Researcher: The target is a SWIM-type domain-containing protein from Halobacteria.

Target sequence: MAITQSTDVQDDVDGRDRRALREPMVVVQAAPQLYVVYSGEFDRYRVDLEYPPSCECDDWHYRQPDGGCKHARRVLFTIGRREIPDVAGIDPTLPAQRKRMDE

Starting nanobody, numbered sequentially along the chain: QVQLQESGGGLVQPGGSLRLSCAASGRIYSTSIMSWFRQAPGKEREFVATAGWNGGSTFYADSVQGRFTVSRDNAKNTVYLQMNSLKPEDTAVYYCAIDQVSRRGPSYDYWGQGTQVTVSS

Predicted starting complex, target first:
């Protein structure tokens, strides 16, 4: 099968980035570099961006994915350290929080 | 050990206002996050509003956006919920919660006993 390059930016987005952009999540800052992500039925995940970075979720605990779990990526998108791509279906809470949150 | 005490609930007519307070006592972390939840009869508990560090991390459920305002007085370890333009659908027990977030070691969450808000003619 030939490799077909997508012309839609959405097709090139990493799966964890996609979930971080589209799933309903609320990011709340607890201290410099320390955040809590509320997702689903208000499940709570601590995301610490200090070295070494960490998250309380199972994906981080068991897999330590390069670039972070979806919660860490959501924090990075929200605080402006990761550029939000021009894709459809972005959870509207994300850009709303980005306007209100400073590093 | 942390204890939370809500107050300010009661009976109010549609369109009215109430102000809820939640005072936290005990060892309160500077990294704490204080939130409001509610539970109506026969329904699951739902998020209402949260106030995070430095007051800049406020967030509201869609159903209350524009009508409710959360604020926090860190000197008193107290979070407030100003509820305006109340509707019968806002009838619920309102709970205060605090997330004691730590960079190293466990985080703890604590919940108040709840205060009843009833919006009815």

Modeller: Every structure and binding outcome here is a computer prediction, not a measurement.

Researcher: The first trial mutates the nanobody's threonine 31 to serine, in CDR1. The threonine rests against the target's Ala30 and Leu34. Is the variant predicted to be better, worse or tied?

Modeller: Tied, so the starting design remains the baseline. Serine lacks threonine's methyl group and only grazes the target's Ala30, Ala31 and Leu34. That bit of packing seems dispensable.

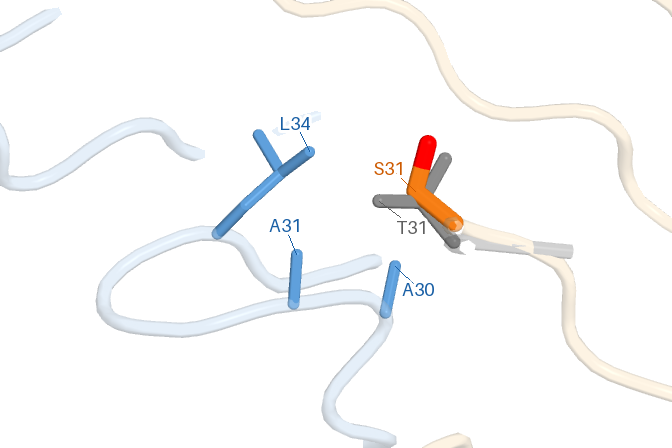
Threonine 31 to serine beside Ala30, Ala31 and Leu34, with the old side chain gray, the new one orange and target residues blue. Throughout, dashed lines are the polar contacts of just the one model drawn; the text goes by what most predictions agree on, which may be fewer bonds.

Researcher: Next is aspartate 99 to tyrosine, in CDR3. The aspartate hydrogen-bonds to the target's Tyr38 and forms a salt bridge with its Arg44. Does this undermine what the baseline does well?

Modeller: No, its predicted binding keeps pace, and the baseline stands. The tyrosine lies against the target's Val36 and Arg44 and hydrogen-bonds to its Glu56, which may offset the lost bonds.

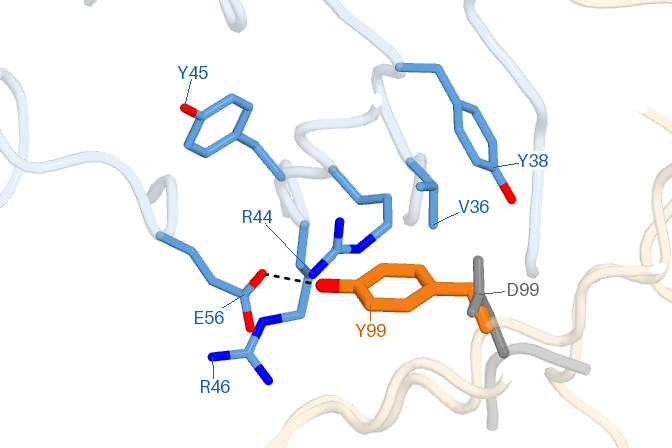
Aspartate 99 to tyrosine, with the target's Val36, Tyr38, Arg44 and Glu56.

Researcher: Now threonine 31 to serine returns, with serine 102 to proline and aspartate 109 to leucine in CDR3. Ser102 makes a backbone hydrogen bond to the target's Arg46, and Asp109 leans on its Arg44. How would you characterise the effect?

Modeller: Favourable: predicted binding improves, and all three mutations enter the baseline. Pro102 keeps the backbone bond, while Ser31 and Leu109 touch the target only lightly. Proline restricts the backbone and may hold the loop in its binding shape. Ser31 was neutral alone, but the other two cannot be separated.

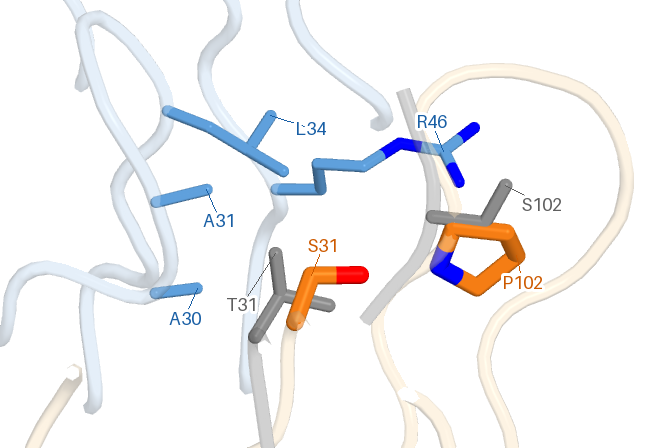
Threonine 31 to serine and serine 102 to proline, with the target's Ala30, Ala31, Leu34 and Arg46.

Researcher: In CDR2, Trp53 lies along the target from Gln29 to Pro32, with a backbone-to-backbone hydrogen bond to Gln29. Would tryptophan 53 to methionine count as affinity maturation?

Modeller: No, predicted affinity stays flat, and tryptophan stays. Methionine covers the same stretch and keeps the bond, suggesting that a flexible hydrophobic chain can stand in for the ring.

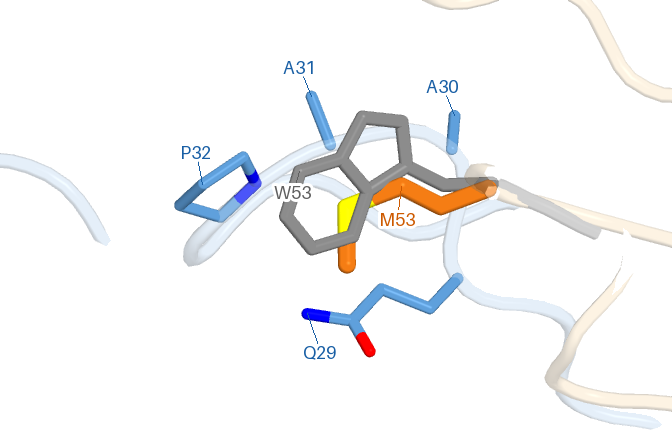
Tryptophan 53 to methionine, with the target's Gln29, Ala30, Ala31 and Pro32.

Researcher: This trial combines glutamine 100 to asparagine, valine 101 to isoleucine and arginine 103 to glycine, all in CDR3. Gln100 has no lasting contact. Val101 sits against the target's Ala30, Val36 and Arg46. Arg103 forms salt bridges with the target's Asp48 and Glu50, touches Leu34 and hydrogen-bonds to the Pro32 backbone. Where does the variant rank?

Modeller: Far below the baseline in predicted binding. It has no reliable placement on the target, so there are no new contacts to read. Glycine removes the whole charged side chain and isoleucine might crowd the valine's site, but no single mutation can be blamed.

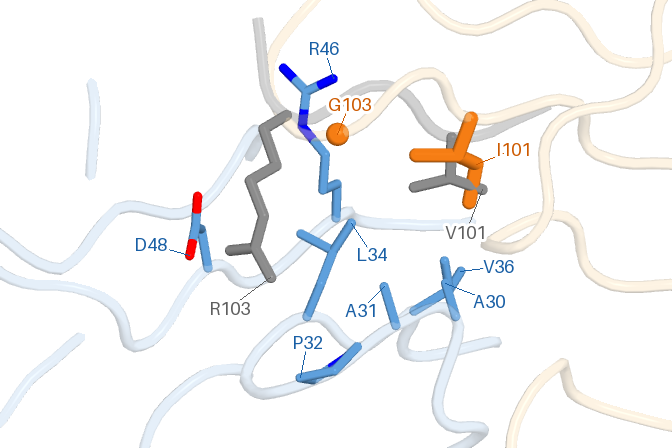
Arginine 103 to glycine and valine 101 to isoleucine, laid onto the earlier pose near the target's Ala30, Pro32, Val36, Arg46 and Asp48.

Researcher: Take valine 101 to proline alone, at that same site by the target's Ala30, Val36 and Arg46. Does it bind less well than the baseline?

Modeller: Yes, far less well in the prediction, again without a trustworthy pose. Proline gives up valine's branched shape and backbone NH, and placed just before the nanobody's Pro102 it may distort the loop.

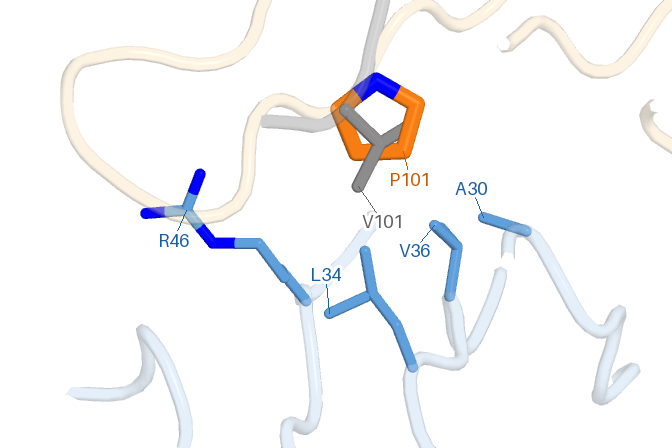
Valine 101 to proline, with the target's Ala30, Leu34, Val36 and Arg46.

Researcher: Next come arginine 103 to lysine, glycine 105 to phenylalanine and tyrosine 108 to leucine. Arg103 holds the target's Asp48, Glu50, Pro32 and Leu34. Gly105 bonds through its backbone to the target's Arg46, and Tyr108 brushes Arg44. Better, worse or a tie?

Modeller: Predicted to be worse, so none is kept. Phe105 retains the backbone bond, Leu108 still brushes Arg44, and new backbone bonds appear elsewhere. Lys103, however, keeps only the Glu50 salt bridge. Lysine's single amino group may not replace arginine's broad, hydrogen-bonding tip, though the other mutations could contribute.

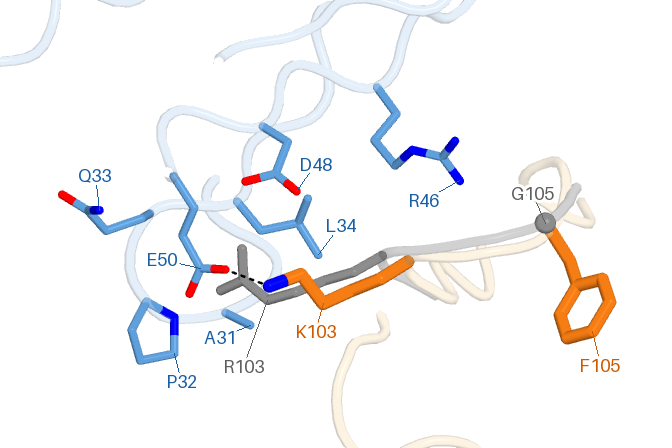
Arginine 103 to lysine and glycine 105 to phenylalanine, with the target's Pro32, Leu34, Arg46, Asp48 and Glu50.

Researcher: Pro106, in CDR3, has no persistent contact with the target. Does proline 106 to arginine undermine the baseline?

Modeller: No, modelled binding holds steady, and the baseline is unchanged. The arginine finds no lasting partner either, so its charge probably has little to act on.

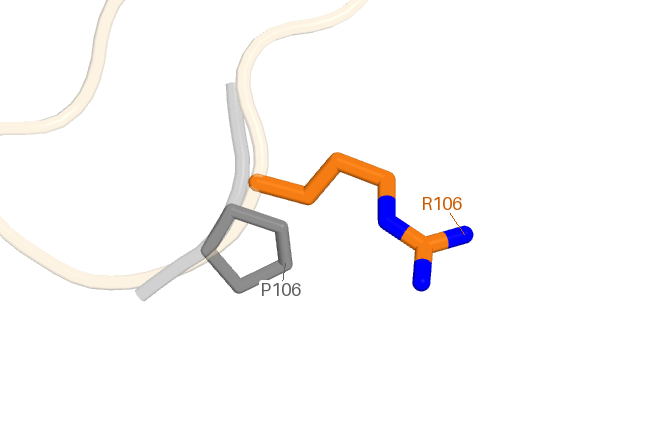
Proline 106 to arginine, with no target residue close enough to draw.

Researcher: Now aspartate 99 to glutamate, valine 101 to phenylalanine and tyrosine 108 to arginine. On the target, Asp99 engages Tyr38 and Arg44, Val101 meets Ala30, Val36 and Arg46, and Tyr108 skims Arg44. What is the effect on binding?

Modeller: Unfavourable: predicted binding suffers, and the set is dropped. Glu99 keeps the salt bridge but loses Tyr38, and Arg108 makes no steady contact. Phe101 also reaches the target's Leu34, while the nanobody's Arg103 loses Leu34, Pro32 and Asp48. The ring may displace that arginine, although this trial does not isolate it.

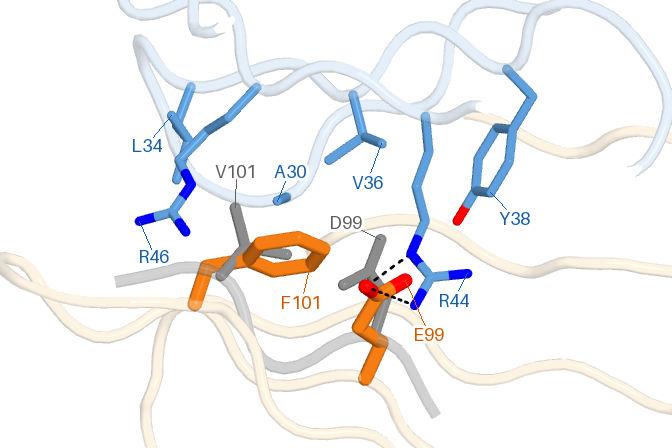
Valine 101 to phenylalanine and aspartate 99 to glutamate, with the target's Leu34, Val36, Tyr38, Arg44 and Arg46.

Researcher: In CDR1, Ser32 just grazes the target's Ala30. Would serine 32 to aspartate mature affinity?

Modeller: No, computed affinity is about the same, so serine stays. The aspartate has no stable contact. The nanobody's Trp53 and Ser57 lose their hydrogen bonds to the target's Gln29, while its Thr58 gains one to the target's Arg100 and its Phe47 meets Val26. These shifts may cancel out.

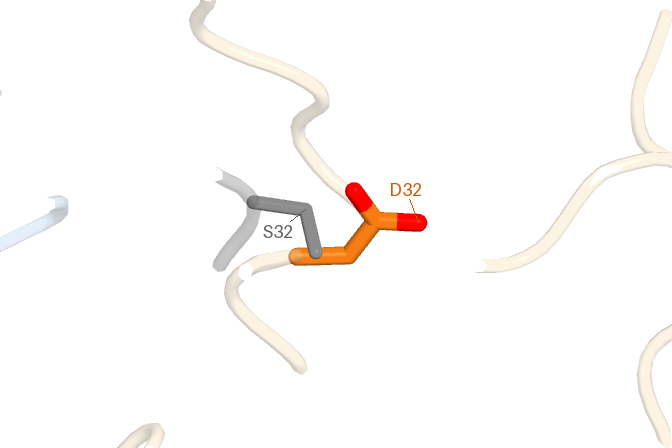
Serine 32 to aspartate, with no target residue near enough to show.

Researcher: Gly52, in CDR2, lightly touches the target's Val28 and Gln29. How does glycine 52 to serine rank against the baseline?

Modeller: Above it in predicted binding, so Ser52 is carried forward. The serine touches the same residues just as lightly, and the nanobody's Ser57 loses its bond to the Gln29 backbone. The contacts don't explain the gain, though replacing a flexible glycine might steady the loop.

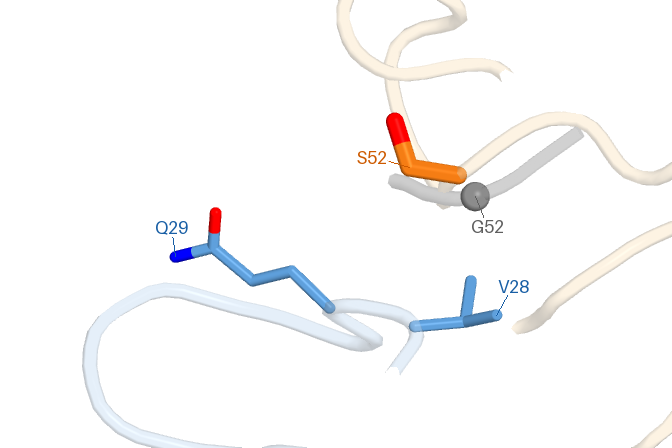
Glycine 52 to serine, with the target's Val28 and Gln29.

Researcher: Back in CDR3, Arg103 still reaches the target's Asp48, Glu50, Pro32 and Leu34. With arginine 103 to tyrosine, does the nanobody bind less well?

Modeller: Yes, it is expected to bind less well, and arginine stays. Tyrosine rests only on the target's Ala31, and CDR2's contacts with Gln29 rearrange. A neutral ring cannot form the salt bridges. With the glycine and lysine variants, this suggests that the acidic patch suits arginine's charge and shape together.

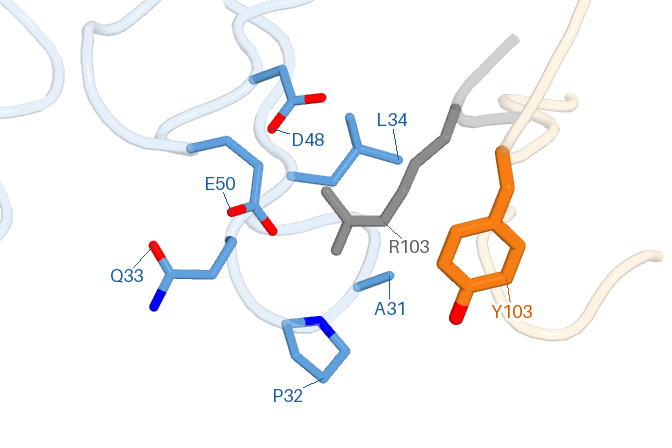
Arginine 103 to tyrosine, with the target's Ala31, Pro32, Leu34, Asp48 and Glu50.

Researcher: This trial has serine 31 to threonine, isoleucine 33 to leucine and phenylalanine 59 to leucine. Ser31 skims the target's Ala30, Ala31 and Leu34. Ile33, in CDR1, sits on its Val28, Gln29, Ala30 and Val36. Phe59, in CDR2, meets its Val26, Thr93 and Gln97. Would you call it better, worse or tied?

Modeller: Far worse in the prediction, so the baseline holds. Thr31 rests on Leu34, but Leu33 loses Gln29 and Leu59 makes only glancing contacts. The nanobody's Trp53 also comes away from Gln29 and Ala30. Since serine and threonine tied earlier at 31, the leucines are the likelier causes.

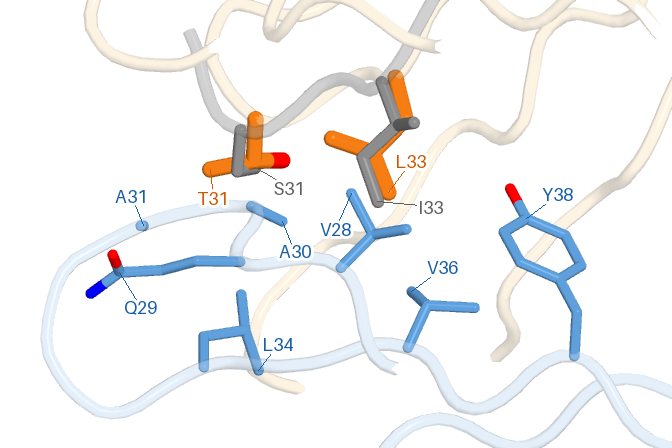
Isoleucine 33 to leucine and serine 31 to threonine, with the target's Val28, Gln29, Ala30, Leu34 and Val36.

Researcher: Phe59 spans the target's strand residue Val26 and helix residues Thr93 and Gln97. Does phenylalanine 59 to methionine undermine the baseline?

Modeller: Yes, predicted binding weakens, and phenylalanine is retained. Methionine keeps Val26 and Gln97 but misses Thr93, and the nanobody's Trp53 loses its backbone bond to Gln29. A broad, flat ring probably bridges strand and helix better than either methionine or leucine.

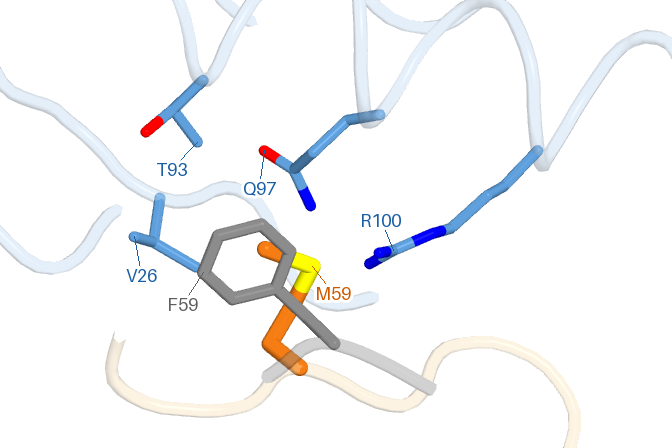
Phenylalanine 59 to methionine, with the target's Val26, Thr93, Gln97 and Arg100.

Researcher: Gly56, in CDR2, makes no sustained contact with the target. How would you describe the effect of glycine 56 to aspartate?

Modeller: Favourable: modelled binding improves, and Asp56 joins the baseline. It has no sustained contact either, so the contacts offer no explanation. An effect on loop shape or longer-range electrostatics is possible.

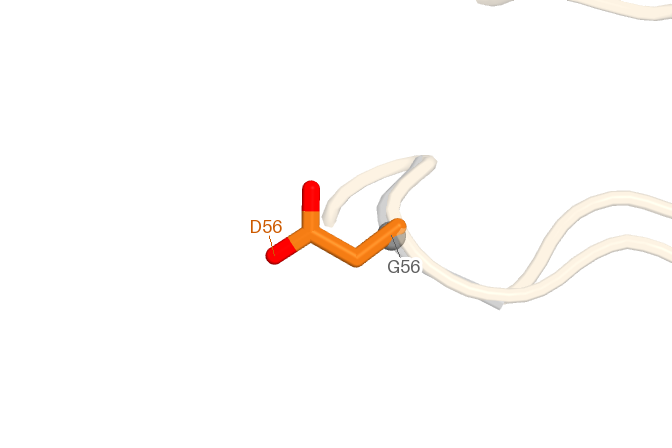
Glycine 56 to aspartate, with no target residue within drawing range.

Researcher: In this baseline, Ile33 nestles against the target's Val28, Gln29, Ala30, Val36 and Tyr38. Would isoleucine 33 to leucine alone be affinity-maturing?

Modeller: No, it sharply erodes predicted affinity and is not kept. Leucine loses Gln29 but retains the others, a small change for so large a drop. The two side chains are the same size, so shape is the likely issue: isoleucine branches nearer the backbone and may fit these strands more closely. This mutation could also account for much of the earlier triple mutant's loss.

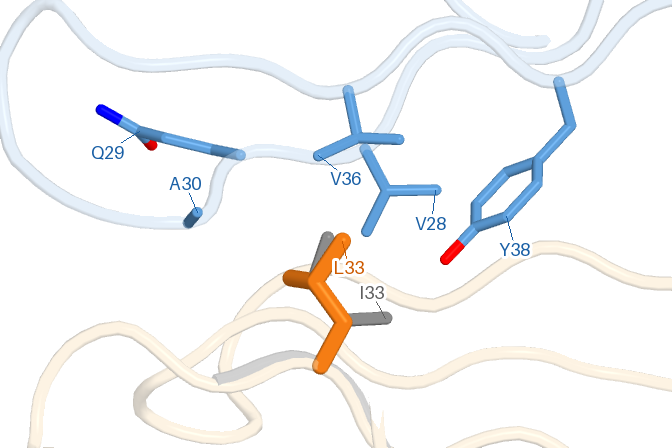
Isoleucine 33 to leucine, with the target's Val28, Gln29, Ala30, Val36 and Tyr38.

Researcher: Which design comes out best overall?

Modeller: The one carrying Ser31, Ser52, Asp56, Pro102 and Leu109. It is predicted to bind far better than the start, with a confidently modelled interface.

Final sequence: QVQLQESGGGLVQPGGSLRLSCAASGRIYSSSIMSWFRQAPGKEREFVATASWNGDSTFYADSVQGRFTVSRDNAKNTVYLQMNSLKPEDTAVYYCAIDQVPRRGPSYLYWGQGTQVTVSS

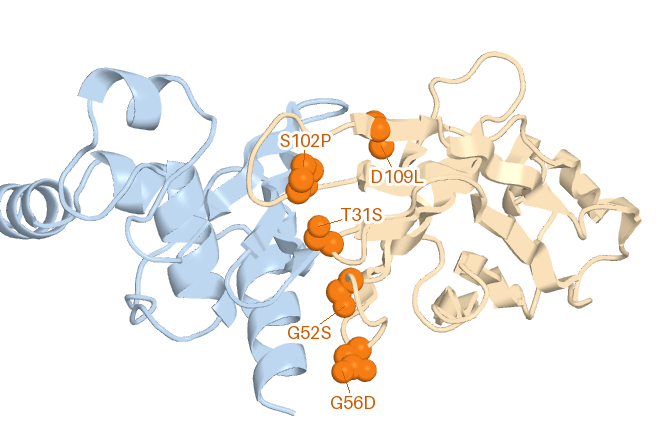
The final complex, with the target pale blue, the nanobody pale orange and side chains that differ from the start as orange spheres.

Researcher: What does this target want from a binder?

Modeller: The predictions favor closely fitted hydrophobic side chains on its strands: isoleucine at nanobody position 33 and valine at 101, both by the target's Ala30 and Val36, and phenylalanine at 59 between Val26 and the helix. Beside these, they favor arginine at 103, facing the target's Asp48 and Glu50. Backbone bonds from CDR3 to the target's Arg46 persist in the best design. There is more freedom at 53, which accepts methionine, and at 99, where tyrosine matches the salt-bridging aspartate.

The predicted gains come from positions with light, backbone or no contact: serine at 52, aspartate at 56, and the set containing proline at 102 and leucine at 109. The changes to avoid are leucine at 33, proline at 101, methionine at 59 and giving up the arginine at 103.